Biochemist: What is the target?

Structural biologist: The flagellar biosynthesis protein FliS, from Rhodobacterales. The site is mostly helical, with nonpolar patches bordered by charged side chains.

Biochemist: We start from a 63-residue minibinder, with these sequences.

Target: MRDKPMNELSPQMIYKRTQATAVPELNDVHDLIYVTLKELHRSLAVLNEKPTFGSDVHNNHSSRALTALYVLQVSLDFDRGGEIATNLFKLYEYCRSQLVGLSTRDESADISTSLTIITELLDAWKRIK

Binder: SLREVFDEALRALDEGEDPRVVLQALMDEVVALAQESEDSEEALEEARRGFRRFIRRVRELSQ

In silico complex, binder last:
């Protein structure tokens, strides 16, 4: 029986490592990241309810989620953030891959895990004022 | 154009507009363009550059 591959961290494990080493941001950028996480969370919650593929609701929230991920990824400061920024990038890439899977009707696409991850990240981000 | 949208956003920042409000407007514009564009790869790359410029300016103004 095969064990779980050790060379690929689950999104939950990456999130836990990221929380242990919180990365401070400036007030204005912190607020931008918070707003963007709220928008991503909102769209993931809508998509988690499985709107009809190709509907305006599905397409609009898919686009909104992907756009939010672009903003979050370009907001990362790898020079100051180091491993934390790298781990956040991996979490955002996971979320993006699941959104792409949803858009291509990949039955293995899992929005609920992405929603859980972003919910926890949003809660943590709110506390780091 | 998308470049003009981002250039206006940078001016709004320099004039003291709330970065959160400006960002939400930018995101709405990018979403609208993504739904209309046939050349989405080029538009998305320009959007990435624009968002990077925007975030850099906010950091500069916050210092």
């Amino acid at each position: 029986m095969r064990d779980k591959p050790m060379n690929e961290l689950s999104p939950q494990m990456i999130y836990k490592r990221t929380q242990a080493t919180a990365v401070p941001e400036l007030n204005d950028v912190h607020d931008l990241i918070y707003v963007t996480l709220k928008e991503l969370h909102r769209s993931l919650a809508v998509l988690n309810e499985k709107p009809t593929f190709g509907s305006d609701v599905h397409n609009n929230h898919s686009s909104r989620a992907l756009t939010a991920l672009y903003v979050l990824q370009v907001s990362l400061d790898f020079d100051r953030g180091g491993e934390i920024a790298t781990n956040l990038f991996k979490l955002y890439e996971y979320c993006r891959s699941q959104l792409v899977g949803l858009s291509t009707r990949d039955e293995s696409a899992d929005i609920s895990t992405s929603l859980t991850i972003i919910t926890e990240l949003l809660d943590a981000w709110k506390r780091i004022k | 154009s998308l470049r003009e949208v981002f250039d206006e956003a940078l001016r709004a920042l320099d004039e003291g507009e709330d970065p959160r409000v400006v960002l939400q407007a930018l995101m709405d514009e990018v979403v609208a363009l993504a739904q209309e564009s046939e050349d989405s790869e080029e538009a998305l790359e320009e959007a990435r550059r624009g968002f990077r410029r925007f975030i850099r300016r906010v950091r500069e103004l916050s210092q």

Structural biologist: The binder's second and third helices face the target, from Leu32 and Val35 across to Thr67, Tyr70 and Val71. All structures and binding effects here are computed estimates, untested by experiment. Each mutant is compared with the parent, the best design up to that point.

Biochemist: Binder Gln24, in helix 2, rests against target Val35 and hydrogen-bonds to Glu39. Would Gln24Leu count as affinity-maturing?

Structural biologist: Yes, it is predicted to mature affinity, and it becomes the parent. Leucine gives up the hydrogen bond but lies against Glu39, and the binder shifts, parting its Ser62 from target Leu26. Nonpolar contact with the glutamate's carbon chain may suit this spot better.

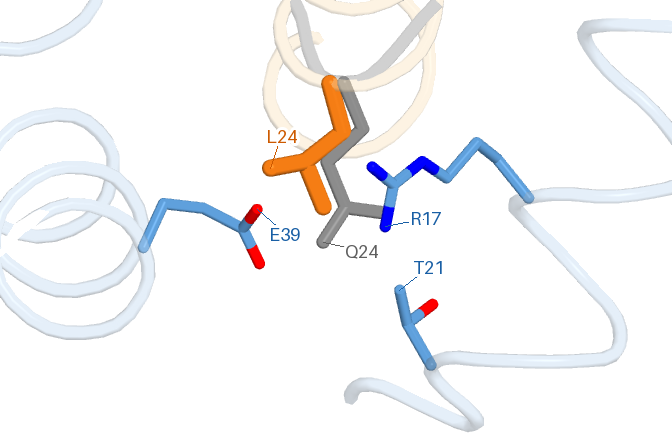
Gln24Leu beside target Arg17, Thr21 and Glu39, with the old side chain gray, the new one orange and target residues blue. In every panel, a dashed line is a polar contact in that particular model; a bond that most other predictions lack is treated as absent in the text.

Biochemist: Binder Glu8, in helix 1, has no lasting contact, while Arg59, in helix 3, hydrogen-bonds to the backbone of target Ser75. Does Glu8Lys/Arg59Asp enhance binding?

Structural biologist: No, predicted binding is essentially unaltered, so the parent stays. Lys8 remains free, and Asp59 meets target Val29 and Phe78 in a shifted pose. Binder Arg52 gains a salt bridge to target Asp77, perhaps offsetting the lost hydrogen bond.

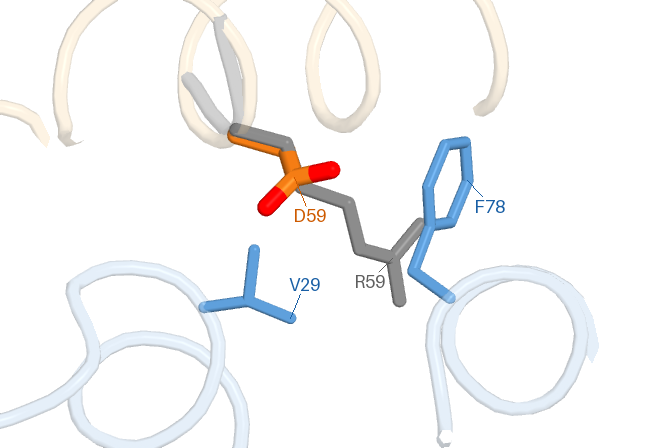
Arg59Asp with target Val29 and Phe78.

Biochemist: In helix 2, binder Val30 sits against target Thr67, and Gln35 grazes Asn59, Asn60 and Ser63. Does Val30Ser/Gln35Asn reduce binding?

Structural biologist: Yes, the prediction is that it does, and the pair is dropped. Asn35 hydrogen-bonds to Ser63, but Ser30 leaves Thr67. Losing nonpolar cover may cost more than the bond returns, though neither mutation appears alone.

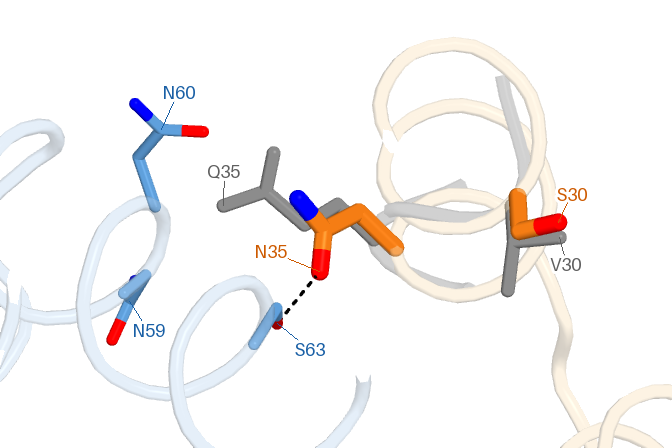
Val30Ser/Gln35Asn with target Asn59, Asn60 and Ser63.

Biochemist: Next door, binder Val31 contacts target Ser63 and Arg64. Would Val31Ala outcompete the parent?

Structural biologist: Plausibly not; the modelled pair look evenly matched, and valine stays. Alanine keeps both contacts and adds a backbone hydrogen bond to Ser63, so the branched side chain seems dispensable.

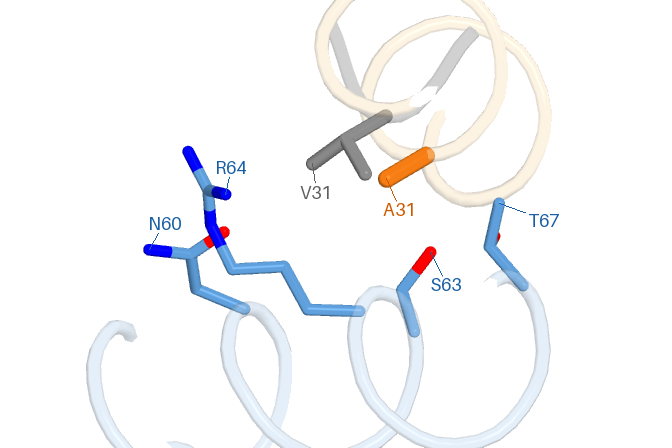
Val31Ala with target Asn60, Ser63, Arg64 and Thr67.

Biochemist: Binder Arg52, in helix 3, leans on target Val74. Explain what Arg52Lys does to binding.

Structural biologist: It leaves predicted binding about the same and is not kept. Lysine retains the charge but only brushes Val74, suggesting that this contact contributes little.

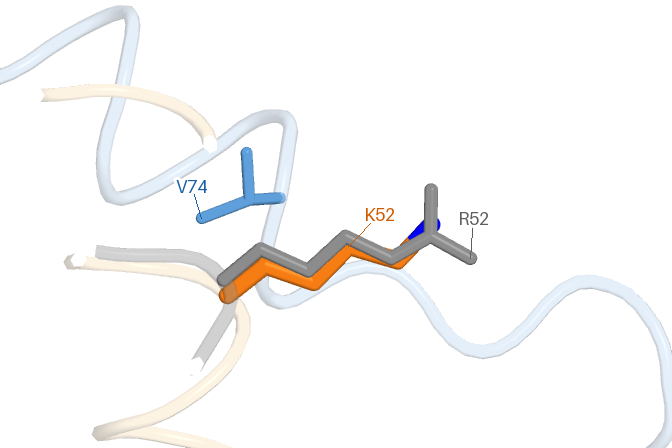
Arg52Lys with target Val74.

Biochemist: Binder Glu36, in helix 2, has no regular partner; Arg48, in helix 3, lies against target Tyr70 and Val74. Will the target be bound less tightly after Glu36Gln/Arg48Ile?

Structural biologist: No, about equally tightly by prediction, so the parent stands. Gln36 is also unengaged, and the shorter Ile48 scarcely reaches either target residue. Close contact from position 48 appears optional.

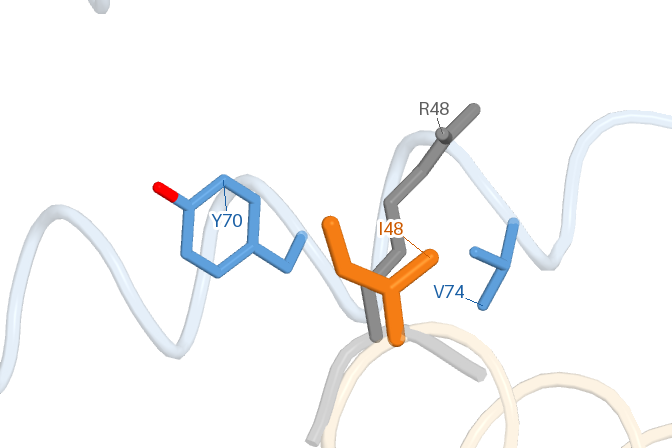
Arg48Ile with target Tyr70 and Val74.

Biochemist: Binder Arg20, early in helix 2, spans target Asp31, Leu32 and Val35. Is Arg20Phe affinity-maturing?

Structural biologist: No, predicted affinity erodes sharply, and it is discarded. The mutant has no reliable placement on the target, so its contacts cannot explain the loss. Possibly arginine's flexible chain and positive tip suit this mixed greasy and acidic patch in a way a rigid ring cannot.

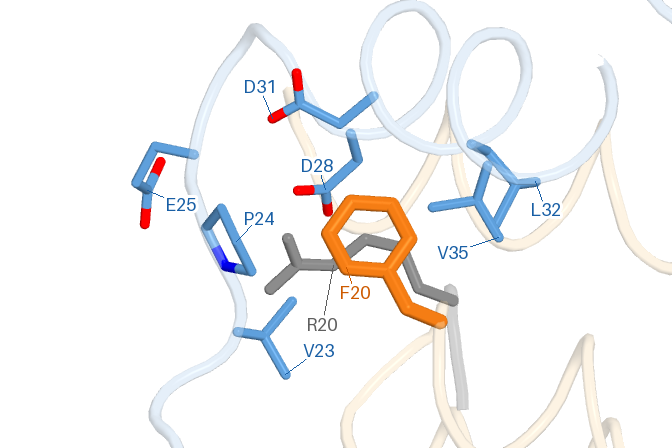
Arg20Phe with target residues including Asp28, Asp31, Leu32 and Val35.

Biochemist: Binder Glu4, in helix 1, makes no consistent contact. Does Glu4Thr enhance binding?

Structural biologist: No, computed binding hardly moves, and the parent remains. Thr4 touches target Glu8, but the binder's own Glu8 also comes near that like charge. The effects may cancel, or both may be minor.

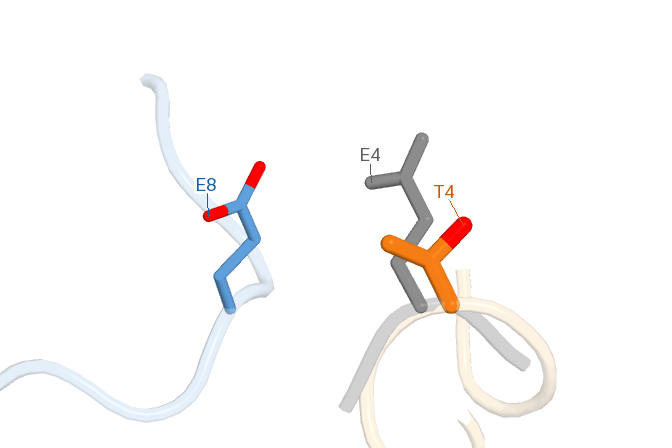
Glu4Thr with target Glu8.

Biochemist: Binder Ser1, at the chain's start, is unengaged, and Leu24 lies against target Glu39. Does Ser1Tyr/Leu24Lys reduce binding?

Structural biologist: Yes, predicted binding falls steeply, so both are dropped. Tyr1 finds no partner. The pose shifts, and Lys24 still touches Glu39 but sits near the positive target Arg64. Repulsion is the likely cause, though the lysine is not isolated. A nearby acid does not guarantee that a positive charge is welcome.

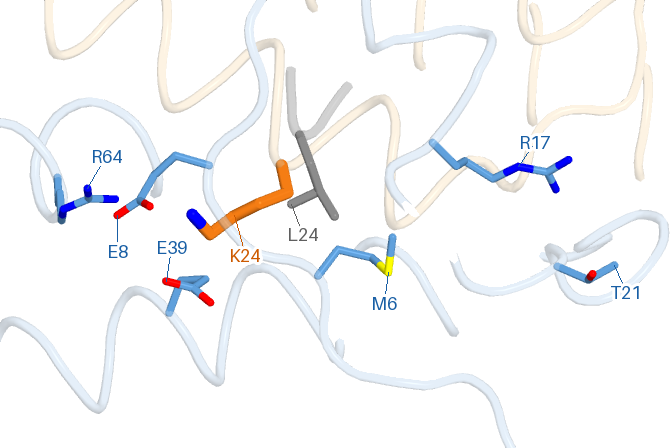
Leu24Lys with target residues including Arg17, Glu39 and Arg64.

Biochemist: Binder Val5, in helix 1, has no stable contact, and Asp28, in helix 2, forms a salt bridge with target Arg64. Would Val5Tyr/Asp28Glu outcompete the parent?

Structural biologist: Probably not; they are predicted to be about level, and the parent is retained. Tyr5 stays off the interface, while Glu28 preserves the bridge as the pose adjusts. Either acid seems able to serve.

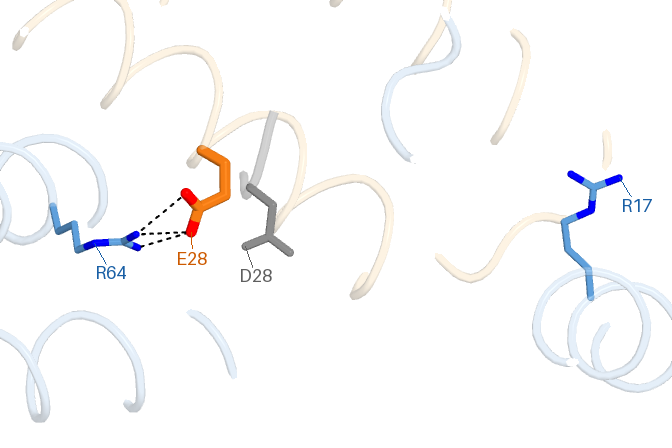
Asp28Glu with target Arg17 and Arg64.

Biochemist: Back to binder Glu8, which lacks a partner in the parent. What does Glu8Arg do to binding?

Structural biologist: It leaves modelled binding unchanged and is set aside. Arginine, like lysine earlier, makes no lasting contact, so charge here probably matters little.

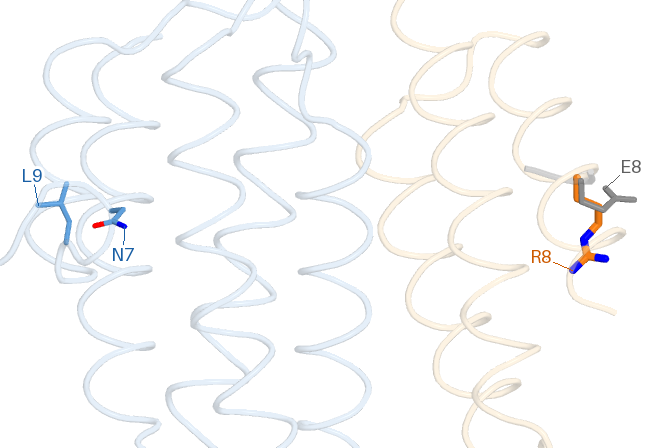
Glu8Arg with target Asn7 and Leu9.

Biochemist: Binder Glu45, in helix 3, also lacks a steady partner. Will the target be bound less tightly after Glu45Arg?

Structural biologist: No, more tightly by prediction, and this is the new parent. Arg45 only grazes target Tyr70, while binder Val30 and Ile55 lose touch with target Thr67 and Ser75. Those contacts don't explain the gain; the charge reversal might act at longer range.

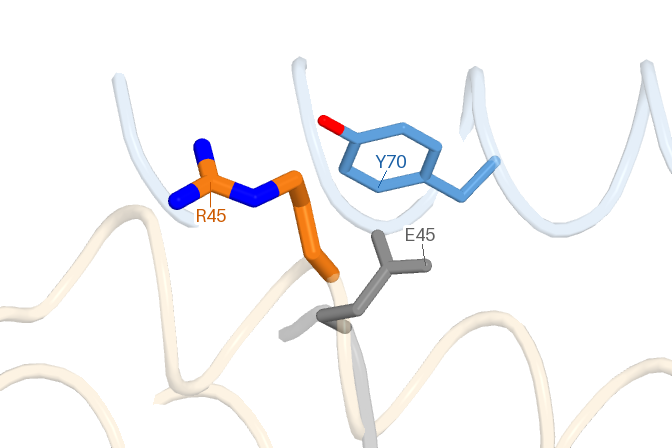
Glu45Arg with target Tyr70.

Biochemist: Binder Met27, midway along helix 2, covers target Thr67, Ala68 and Val71. Arg59 touches Val29 and hydrogen-bonds to the Ser75 backbone. Would Met27Thr/Arg59Lys mature affinity?

Structural biologist: No, predicted affinity stays flat, and neither is adopted. Thr27 keeps only Thr67, and Lys59 only Val29. The binder shifts and its Glu41 meets target Val100, which may partly compensate.

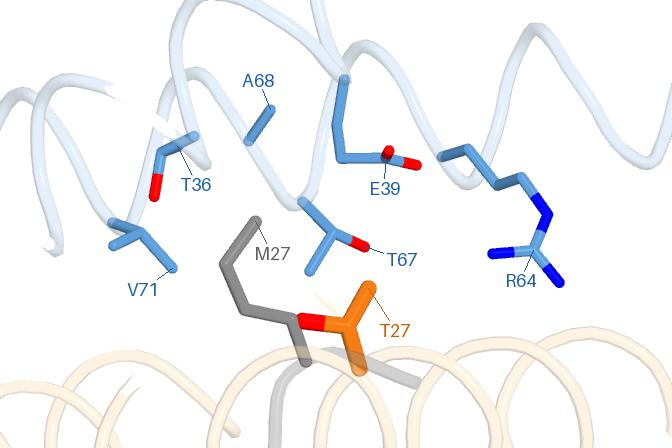
Met27Thr with target residues including Thr67, Ala68 and Val71.

Biochemist: Binder Pro19, at the start of helix 2, rests on target Leu32. Does Pro19Gly enhance binding?

Structural biologist: No, expected binding is much the same, so proline stays. Glycine hardly reaches Leu32, but other binder residues cover it, which may be why so little changes.

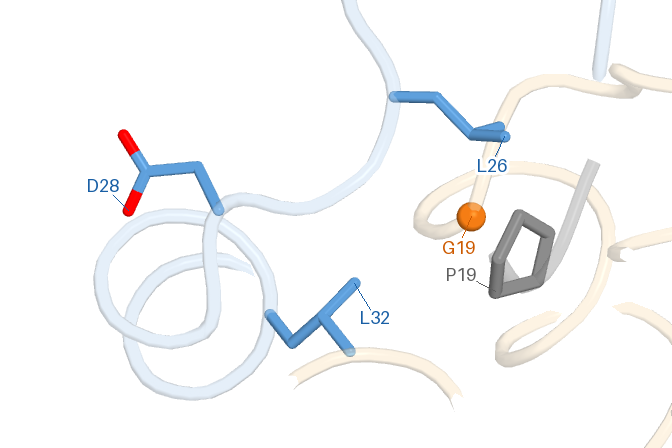
Pro19Gly with target Leu26, Asp28 and Leu32.

Biochemist: Binder Val5 is still off the interface, and Leu44, in helix 3, contacts target Leu66 and Tyr70. Does Val5Pro/Leu44Tyr reduce binding?

Structural biologist: No, it is predicted to increase it, and both mutations enter the parent. Pro5 makes no steady contact, Tyr44 keeps Leu66 and Tyr70, and binder Val30 regains target Thr67 in a shifted pose. A broad ring may cover that nonpolar patch better, but the credit belongs to the pair.

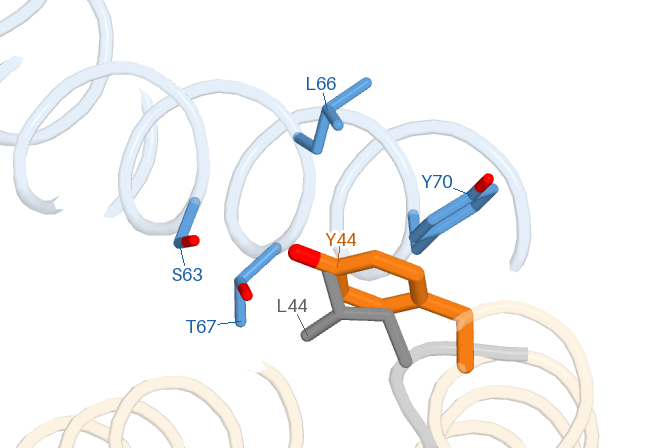
Leu44Tyr with target Ser63, Leu66, Thr67 and Tyr70.

Biochemist: Binder Leu23, in helix 2, touches target Leu32 and Val71; Val58, in helix 3, touches target Asp28 and Leu32. Would Leu23Phe/Val58Ile outcompete the parent?

Structural biologist: No, it is predicted to lose by a wide margin, and the parent stays. Phe23 adds Val35 and Thr36, while Ile58 trades Leu32 for Val29. Binder Phe54 and Ile55 move onto Leu32, but Pro19 and Arg20 leave it, and Met27 leaves Val71. The added bulk probably disrupts a close fit, though either mutation could be responsible.

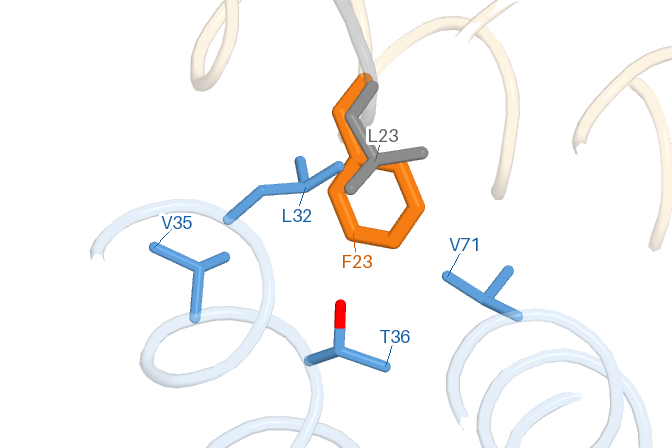
Leu23Phe with target Leu32, Val35, Thr36 and Val71.

Biochemist: Which design comes out best overall?

Structural biologist: The one carrying Val5Pro/Gln24Leu/Leu44Tyr/Glu45Arg. It is predicted to bind far better than the start, with a confidently modelled interface.

Final binder: SLREPFDEALRALDEGEDPRVVLLALMDEVVALAQESEDSEEAYREARRGFRRFIRRVRELSQ

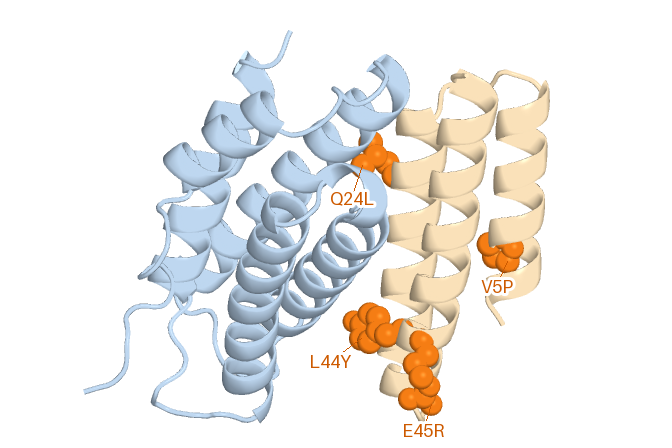
The whole final complex, with the target pale blue, the binder pale orange and side chains differing from the start as orange spheres.

Biochemist: So what does this target want from a binder?

Structural biologist: The predictions favor a nonpolar centre, with binder Leu23, Met27, Val30, Phe51 and Val58 covering target Leu32, Thr67 and Val71. Around it, they favor arginine at binder position 20 beside target Asp31, leucine at 24 against Glu39, and arginine at 45. Either acid at 28 pairs with Arg64, and tyrosine at 44 suits Leu66 and Tyr70, at least alongside Pro5. Positions 19, 31, 48, 52 and 59 tolerate the substitutions tried, as does 27 despite its central place, and helix 1 contributes little direct contact.

They argue against phenylalanine at 20 and, on evidence from paired mutations, against lysine at 24, serine at 30 with asparagine at 35, and extra bulk at 23 and 58 together.